# Supplementary Note: Sequence Changes in an Antibody Fv Against FabG

The binder covers a mostly helical, strongly charged face of its target. That target is 3-oxoacyl-[acyl-carrier-protein] reductase (FabG) from Enterobacteriaceae, an enzyme of bacterial fatty acid synthesis. The structures and binding outcomes below are all computed; no laboratory affinity measurement supports them.

Target sequence: MTERIALVTGGSRGLGKNAALKLADKGVGILLTWNSSQQEALDVVREIEQKGMKAAALQLNVGDVTHFDAFARQVEEKLHEVWQRSSFDYLLNNAGVGLYAPLC

Starting Fv, heavy chain (HC) and light chain (LC): VH: QVQLVESGGGVVQPGRSLRLSCAASGFTFSKYAMHWVRQAPGKGLEWVAIIYRSDRFKYYADSVKGRFTISRDNSKNTLHLQMNSLRAEDTAIYYCARPLGETGVPYFDNELGVWGQGTTVTVSS VL: QSVLTQPPSVSEAPRQRVTISCSGSSSNIGNFLVNWYQQFPGKAPKLLIYYNNERPSGVSDRFSGSKSGTSASLAISGLQSEDEAYYYCAADDSSLGELVFGGGTKLTVL

Predicted complex (target, then binder):
Amino acid sequence: MTERIALVTGGSRGLGKNAALKLADKGVGILLTWNSSQQEALDVVREIEQKGMKAAALQLNVGDVTHFDAFARQVEEKLHEVWQRSSFDYLLNNAGVGLYAPLC
Amino acid sequence: QVQLVESGGGVVQPGRSLRLSCAASGFTFSKYAMHWVRQAPGKGLEWVAIIYRSDRFKYYADSVKGRFTISRDNSKNTLHLQMNSLRAEDTAIYYCARPLGETGVPYFDNELGVWGQGTTVTVSS
Amino acid sequence: QSVLTQPPSVSEAPRQRVTISCSGSSSNIGNFLVNWYQQFPGKAPKLLIYYNNERPSGVSDRFSGSKSGTSASLAISGLQSEDEAYYYCAADDSSLGELVFGGGTKLTVL
């Protein structure tokens, strides 16, 4: 648990993007979500990686609550693949989804 | 030199099993997701399966789900495809493929930058 | 039949420009990055375009990609006989949970 990780919902543009970039400037790894443009999301990931921090992106449709279990599994996948971890440390719920994960 | 070499293809009857292997060299195998993609004679490309860096995260095309198992041995730099309950429509050249970049690098796991030359599977009565 | 639709074939004279279309939906091309592959007969596919319009090292700038809405296009300028091949578009599809390829387009240089 030497590296801090933030989940930023709606992190591919606007306020979510700005918050993700500011957290990355402070040495926080970023897992962000996007809905309609994988390119916008991955452009943010590339920008964060240029800062020397790890980042990843996941699709999340915030209006579709029936897929939150699948989203939780995808979060677990990215945490394992990118950070070799099972949990994140911070949630910035910019998109307003009722999500949380335990701190480890 | 980055290289992928498939093996284990052959002619088998419907309902039988076959195990394909893919030997990887020239890169850090354990840092990459790996894919199988197949191509039936005279037909286009069809994605079959992906495995991430460990055995924990695997995904399959619906056409093979429940019959095929993708696996990897990172200590031997090998990717495998166990194919059970084979059908005539599984007849194809099977390619293993590697993404352009490592998992967690700006390039994502579905941009297939490295391909083997394939191994042929024929399922016939 | 693929969820990504490509014309079965296109042809054009040498030194001309050709486009190859790829039509999909919001669950694939609309939301996801598009890649293109080139395949010569008897050979493995080769990544030609990724990230909608980026070229791997060693791919000529005669090849370019573009995307609008739920459709993508591969453009090839200055056609040469060595461009005769099959071309496939590809993207993730969130409805299927799969990587999908178009049906492929055979390019003939007349």

Numbering runs sequentially along each chain. Two target helices dominate the site. One presents Q38, Q39, L42, R46 and E49; the other presents the acidic residues E76, E77 and E81, with H80 among them. W34 and Q59 lie at the edge.

In the starting model, CDR-H2 covers the acidic helix through HC Y52, R53, R56, F57 and Y59. CDR-H3 places HC F108 on L42 and Y107 on R46. The light chain holds the first helix through LC N31, L33, Y51, N52 and E54, while LC F32 sits on W34 and Q59. This design is the first current lead.

## 1. HC F57W/LC Y51L

The HC F57W/LC Y51L mutant gives a much weaker modelled interaction, so the current lead stays. HC F57 lies on E76, E77 and H80; LC Y51 packs against Q39, L42 and R46 and hydrogen-bonds to D43. With both changed, neither new side chain has a dependable predicted position. Leucine has no hydroxyl to replace tyrosine's polar contacts, a likely part of the loss, but the two changes cannot be separated.

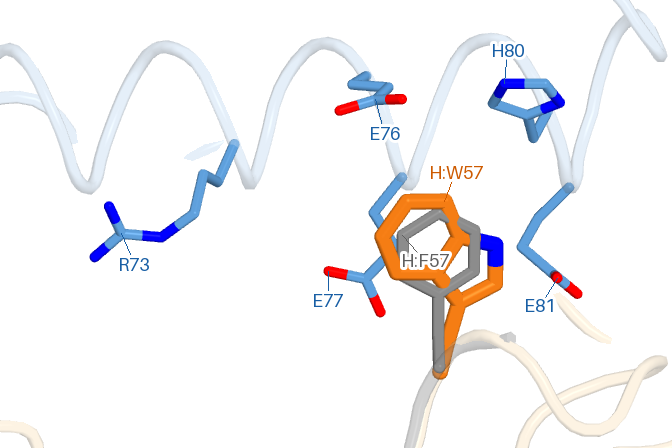
HC F57W laid onto the lead's pose, with the old side chain gray, the new one orange and target residues, including E76, E77 and H80, blue. Dashes in these pictures mark polar contacts in a single prediction; the text counts only contacts that most of the models share.

## 2. HC Y59M/LC Y51K

For HC Y59M/LC Y51K, the modelled interaction again gets much weaker, and the lead is unchanged. HC Y59 hydrogen-bonds to E77 in the lead, and LC Y51 makes the contacts described above. The model places neither replacement reliably. Methionine cannot form tyrosine's hydroxyl hydrogen bond, which may contribute, though LC Y51K could equally be responsible.

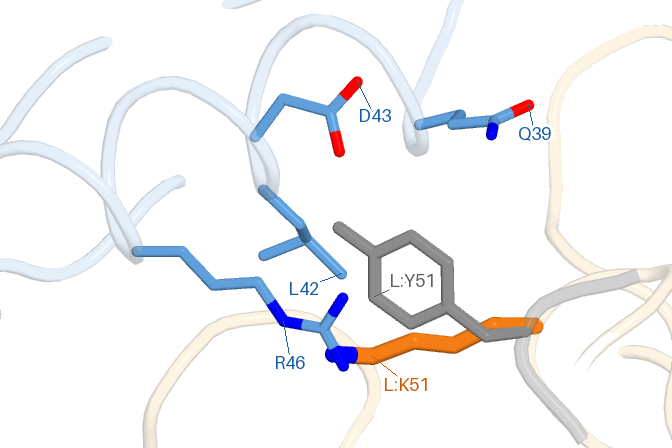
LC Y51K laid onto the lead's pose, near target Q39, L42, D43 and R46.

## 3. HC G104K/LC L33Y

The HC G104K/LC L33Y mutant has a much weaker predicted interaction and is not carried forward. HC G104 only grazes E49, A55 and V82, whereas LC L33 packs on Q38 and Q39 and its backbone hydrogen-bonds to Q38. The new contacts cannot be read with confidence. Both changes add bulk at the interface, which probably disturbs the fit.

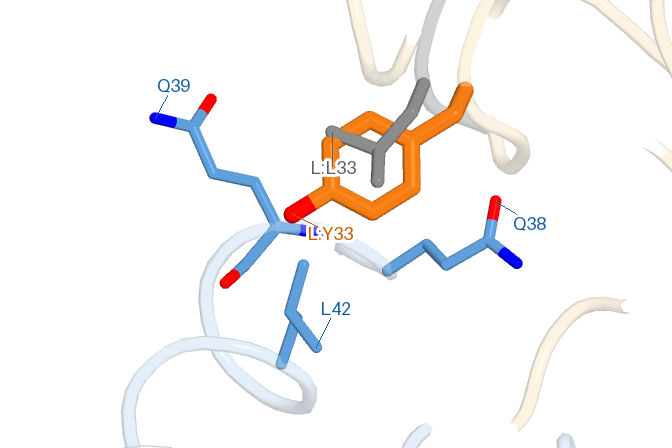
LC L33Y beside target Q38, Q39 and L42.

## 4. HC R53H/LC Y51K

With HC R53H/LC Y51K, the modelled interaction becomes much weaker; the current lead remains. HC R53 packs on E81, and both its backbone and its side chain hydrogen-bond there. LC Y51 contacts Q39, L42, R46 and D43. No trustworthy arrangement emerges for either new residue. Lysine brings a positive charge close to R46, a plausible source of repulsion, but the share due to HC R53H is unknown.

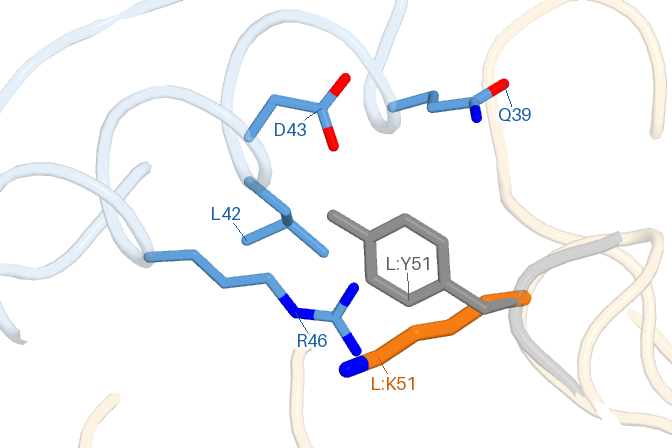
LC Y51K laid onto the lead's pose, with target Q39, L42, D43 and R46.

## 5. HC F57L/LC N52D

The HC F57L/LC N52D mutant is predicted to interact much more weakly, leaving the lead in place. HC F57 covers E76, E77 and H80, and LC N52 hydrogen-bonds to Q39. Neither set of contacts can be confidently traced in the mutant. Leucine lacks phenylalanine's flat aromatic ring, which may reduce cover over the helix; LC N52D remains an alternative cause.

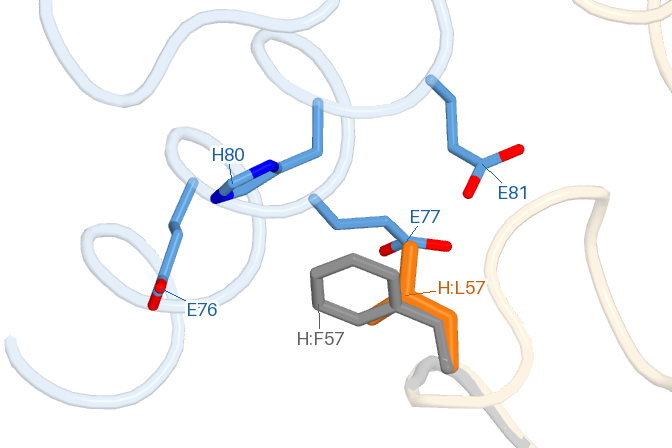
HC F57L laid onto the lead's pose, near target E76, E77, H80 and E81.

## 6. HC R53L/LC Y50H

In the HC R53L/LC Y50H mutant, the modelled interaction is much weaker, and the lead does not change. Here the contacts are readable: HC L53 still packs on E81, but both hydrogen bonds made by R53 are gone. LC Y50 had only a marginal contact with R46, which H50 loses, and neighbouring LC Y51 no longer packs on Q39. Replacing a positive side chain with a neutral one beside acidic E81 likely costs attraction.

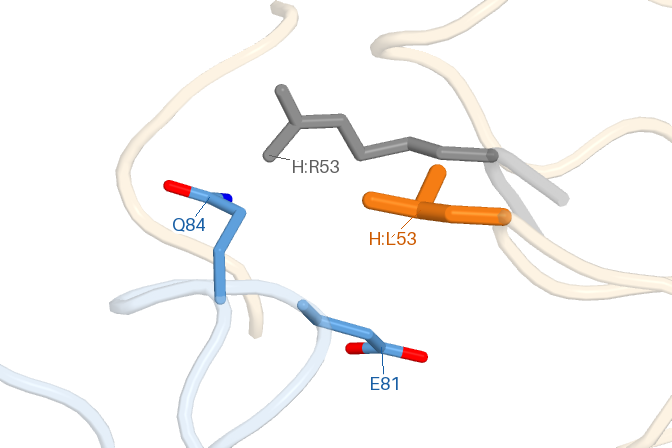
HC R53L beside target E81 and Q84.

## 7. HC G104R/LC Y51Q

HC G104R/LC Y51Q yields a much weaker predicted interaction, so the current lead is kept. HC G104 lightly touches E49, A55 and V82, while LC Y51 makes its broader contacts with Q39, L42, R46 and D43. Both replacements lack a reliable modelled position. Glutamine is polar but has no aromatic ring to cover L42, one possible reason; the bulky arginine is another suspect.

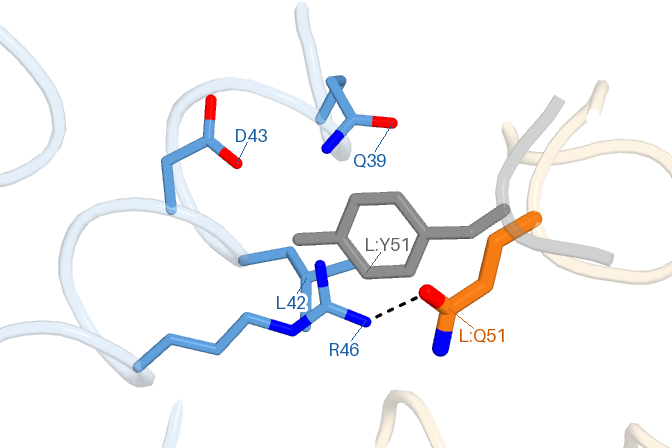
LC Y51Q among target Q39, L42, D43 and R46.

## 8. HC P106E/LC Y51W

The HC P106E/LC Y51W mutant also shows a much weaker modelled interaction and is set aside. HC P106 sits at the margin of E49, and LC Y51 spans Q39, L42, R46 and D43. The mutant's contacts at both positions are uncertain. A glutamate near E49 would place like charges together, which may be unfavorable, although LC Y51W is not excluded as the cause.

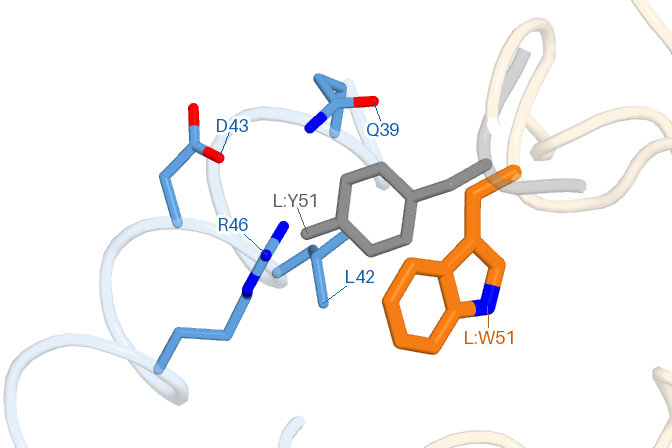
LC Y51W among target Q39, L42, D43 and R46.

## 9. HC Y52L/HC F57Y

With HC Y52L/HC F57Y, the modelled interaction gets stronger, and this mutant becomes the current lead. HC L52 keeps the packing on E77 and E81 but gives up Y52's hydrogen bond to E77. HC Y57 still packs on E77 and H80, without E76. Elsewhere, HC F108 gains Q38 and LC L33 gains L42, while LC Y51 loses Q39 and its hydrogen bonds to D43. Tyrosine's polar hydroxyl may suit this charged surface better than phenylalanine, but the gain belongs to the pair.

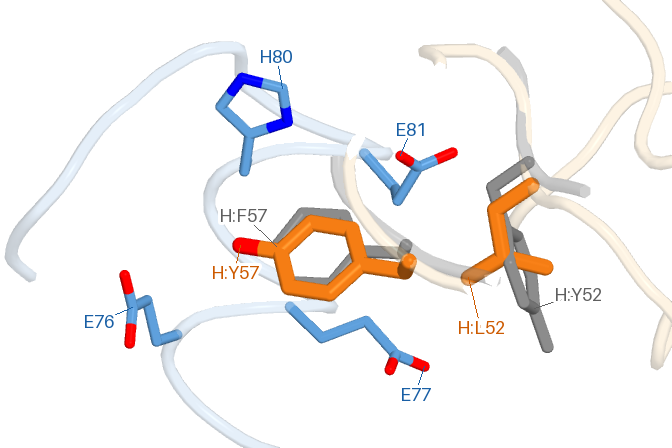
HC Y52L and HC F57Y beside target E76, E77, H80 and E81.

## 10. HC L52I/LC E54I

The HC L52I/LC E54I mutant, built on the new lead, has a much weaker predicted interaction; the lead stands. HC L52 packs on E77 and E81, and LC E54 forms a salt bridge with R46. Neither isoleucine is placed dependably. An uncharged side chain at LC 54 cannot pair with R46, a likely penalty, but HC L52I may also matter.

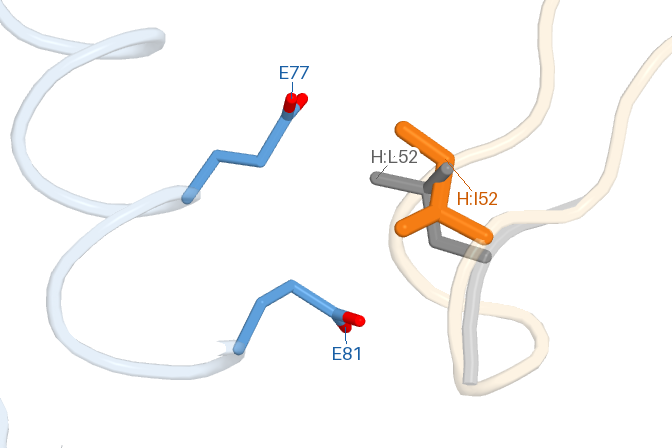
HC L52I laid onto the lead's pose, near target E77 and E81.

## 11. HC G104E/HC F108Y

For HC G104E/HC F108Y, the modelled interaction is much weaker, with no change of lead. HC G104 has no lasting target contact in the lead, while HC F108 packs on Q38 and L42. The prediction leaves both altered residues unresolved. Glutamate's added bulk and negative charge near E49 may be unwelcome, but the effect of HC F108Y cannot be separated.

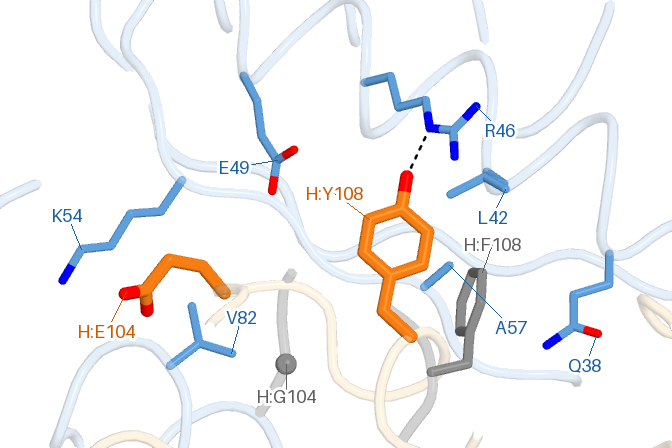
HC G104E and HC F108Y near target Q38, L42, E49 and V82.

## 12. HC L52S/HC Y59W

The HC L52S/HC Y59W mutant gets weaker in the model, though less severely than many others, and the lead is retained. HC S52 hydrogen-bonds to E77 but loses E81, while W59 loses Y59's contacts with E77. The binder also shifts: HC S54 gains a hydrogen bond to E77, but HC R53 loses its backbone bond to E81 and HC Y57 leaves E77 and H80. HC D109 now lies near E81, where like charges probably repel.

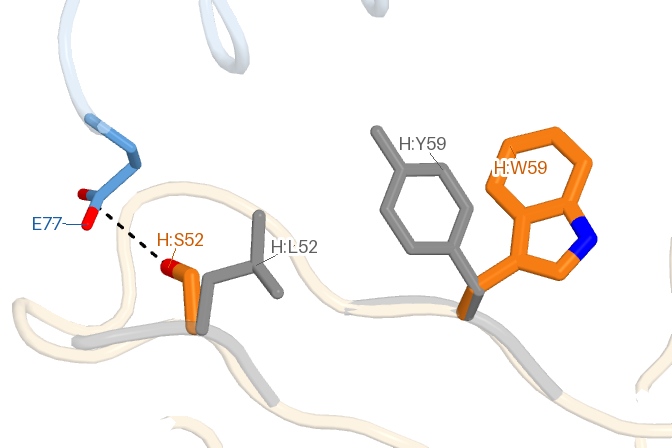
HC L52S and HC Y59W near target E77, with the old binder laid onto the new pose.

## 13. HC R53L/LC F32L

HC R53L/LC F32L gives a much weaker modelled interaction, and the current lead holds. HC R53 packs on E81 and bonds to it through its backbone; LC F32 packs on W34 and Q59. The replacements have no clear predicted placement. Losing the aromatic ring at LC 32 may weaken contact with W34, but HC R53L shares the uncertainty.

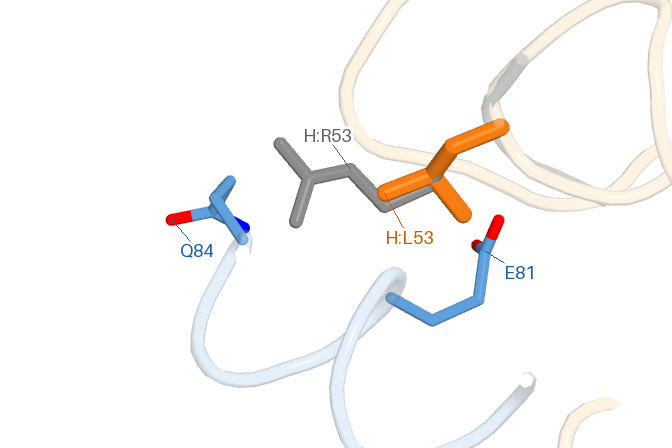
HC R53L laid onto the lead's pose, near target E81 and Q84.

## 14. LC L96I/LC G97N

The LC L96I/LC G97N mutant shows a stronger modelled interaction and becomes the current lead. Both positions are in CDR-L3, and neither has a steady target contact before or after the change. The contacts therefore do not explain the gain, nor show which change matters.

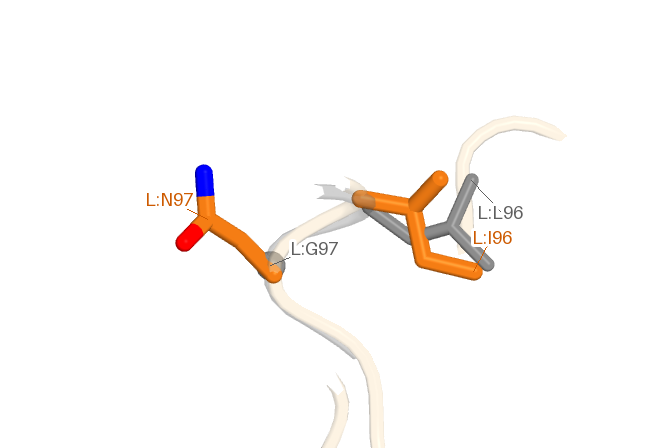
LC L96I and LC G97N, with no target residue close enough to be drawn.

## 15. HC L52I/LC G30A

With HC L52I/LC G30A, the predicted interaction becomes much weaker, so the lead is unchanged. HC I52 keeps E81 but loses E77, and HC Y57 loses its packing on E81. LC A30 touches S36 as slightly as G30 did. HC D109 again comes near E81. Isoleucine is as greasy as leucine but differently branched, so shape is a likelier issue than polarity.

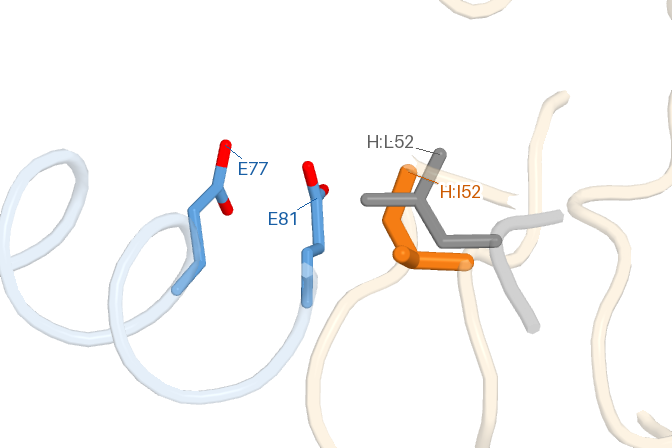
HC L52I beside target E77 and E81.

## 16. HC D55G/HC P106G

The HC D55G/HC P106G mutant has a stronger modelled interaction and is the new current lead. HC 55 makes no steady target contact in either form. At HC 106, packing on E49 gives way to a backbone hydrogen bond to E49. HC S54 also gains hydrogen bonds to E81 through its backbone and side chain. Glycine's flexibility may let both loops settle closer, though the two changes are not separated.

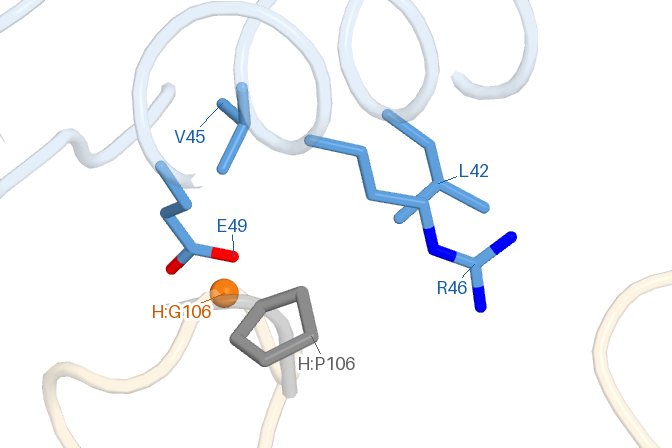
HC P106G near target L42, V45, R46 and E49.

## 17. LC N31F/LC Y50W

For LC N31F/LC Y50W, the modelled interaction gets weaker, and the lead stays. LC F31 keeps its contact with S36 and its backbone bond to Q38, and adds packing on W34. LC W50 still only brushes R46, while LC Y51 regains D43 and R46. Against this, HC T103 loses E81, HC F108 loses Q38 and LC F32 loses Q59. The larger side chains may favor local contacts at the expense of the wider fit.

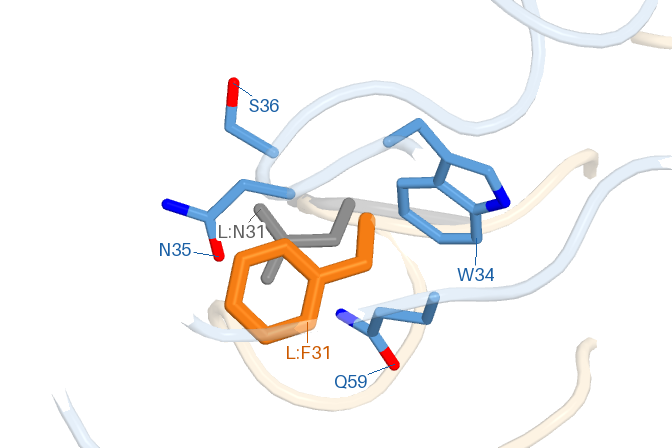
LC N31F near target W34, N35, S36 and Q59.

## The final design

The last lead carries HC Y52L, D55G, F57Y and P106G with LC L96I and G97N. Its modelled interaction is much stronger than that of the starting design.

Final Fv, heavy and light chains: VH: QVQLVESGGGVVQPGRSLRLSCAASGFTFSKYAMHWVRQAPGKGLEWVAIILRSGRYKYYADSVKGRFTISRDNSKNTLHLQMNSLRAEDTAIYYCARPLGETGVGYFDNELGVWGQGTTVTVSS VL: QSVLTQPPSVSEAPRQRVTISCSGSSSNIGNFLVNWYQQFPGKAPKLLIYYNNERPSGVSDRFSGSKSGTSASLAISGLQSEDEAYYYCAADDSSINELVFGGGTKLTVL

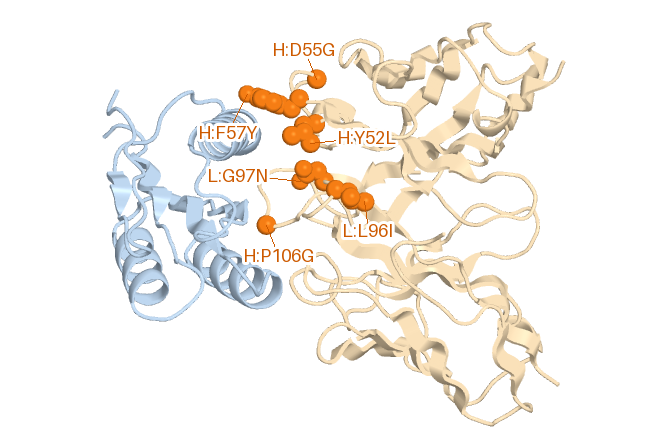
The whole final complex, with the target pale blue, the binder pale orange and side chains that differ from the start as orange spheres.

## What this target wants from a binder

On the acidic helix, the predictions favor leucine at HC 52, packed on E77 and E81; isoleucine and serine accompany weaker mutants. They favor arginine at HC 53, serine at HC 54 bonding to E81, and tyrosine at HC 57 and HC 59. The tyrosine at HC 57 was tested only with HC Y52L, so its own effect is unknown. HC R56 contacts H80 but was never varied.

In CDR-H3, HC 104 appears best left as glycine, since lysine, arginine and glutamate all appear in much weaker mutants. Glycine at HC 106 lets the backbone reach E49, and phenylalanine at HC 108 covers Q38 and L42.

On the other helix, the predictions favor asparagine at LC 31, greasy LC F32 and L33, tyrosine at LC 51 and acidic LC E54 paired with R46. Leucine, lysine, glutamine and tryptophan at LC 51 all coincide with much weaker interaction, but never as single changes.

Above all, avoid bulk at HC 104 and added negative charge near E49 or E81. Most changes were tested in pairs, so these preferences are guides, not isolated effects, and the benefit of the CDR-L3 pair remains unexplained.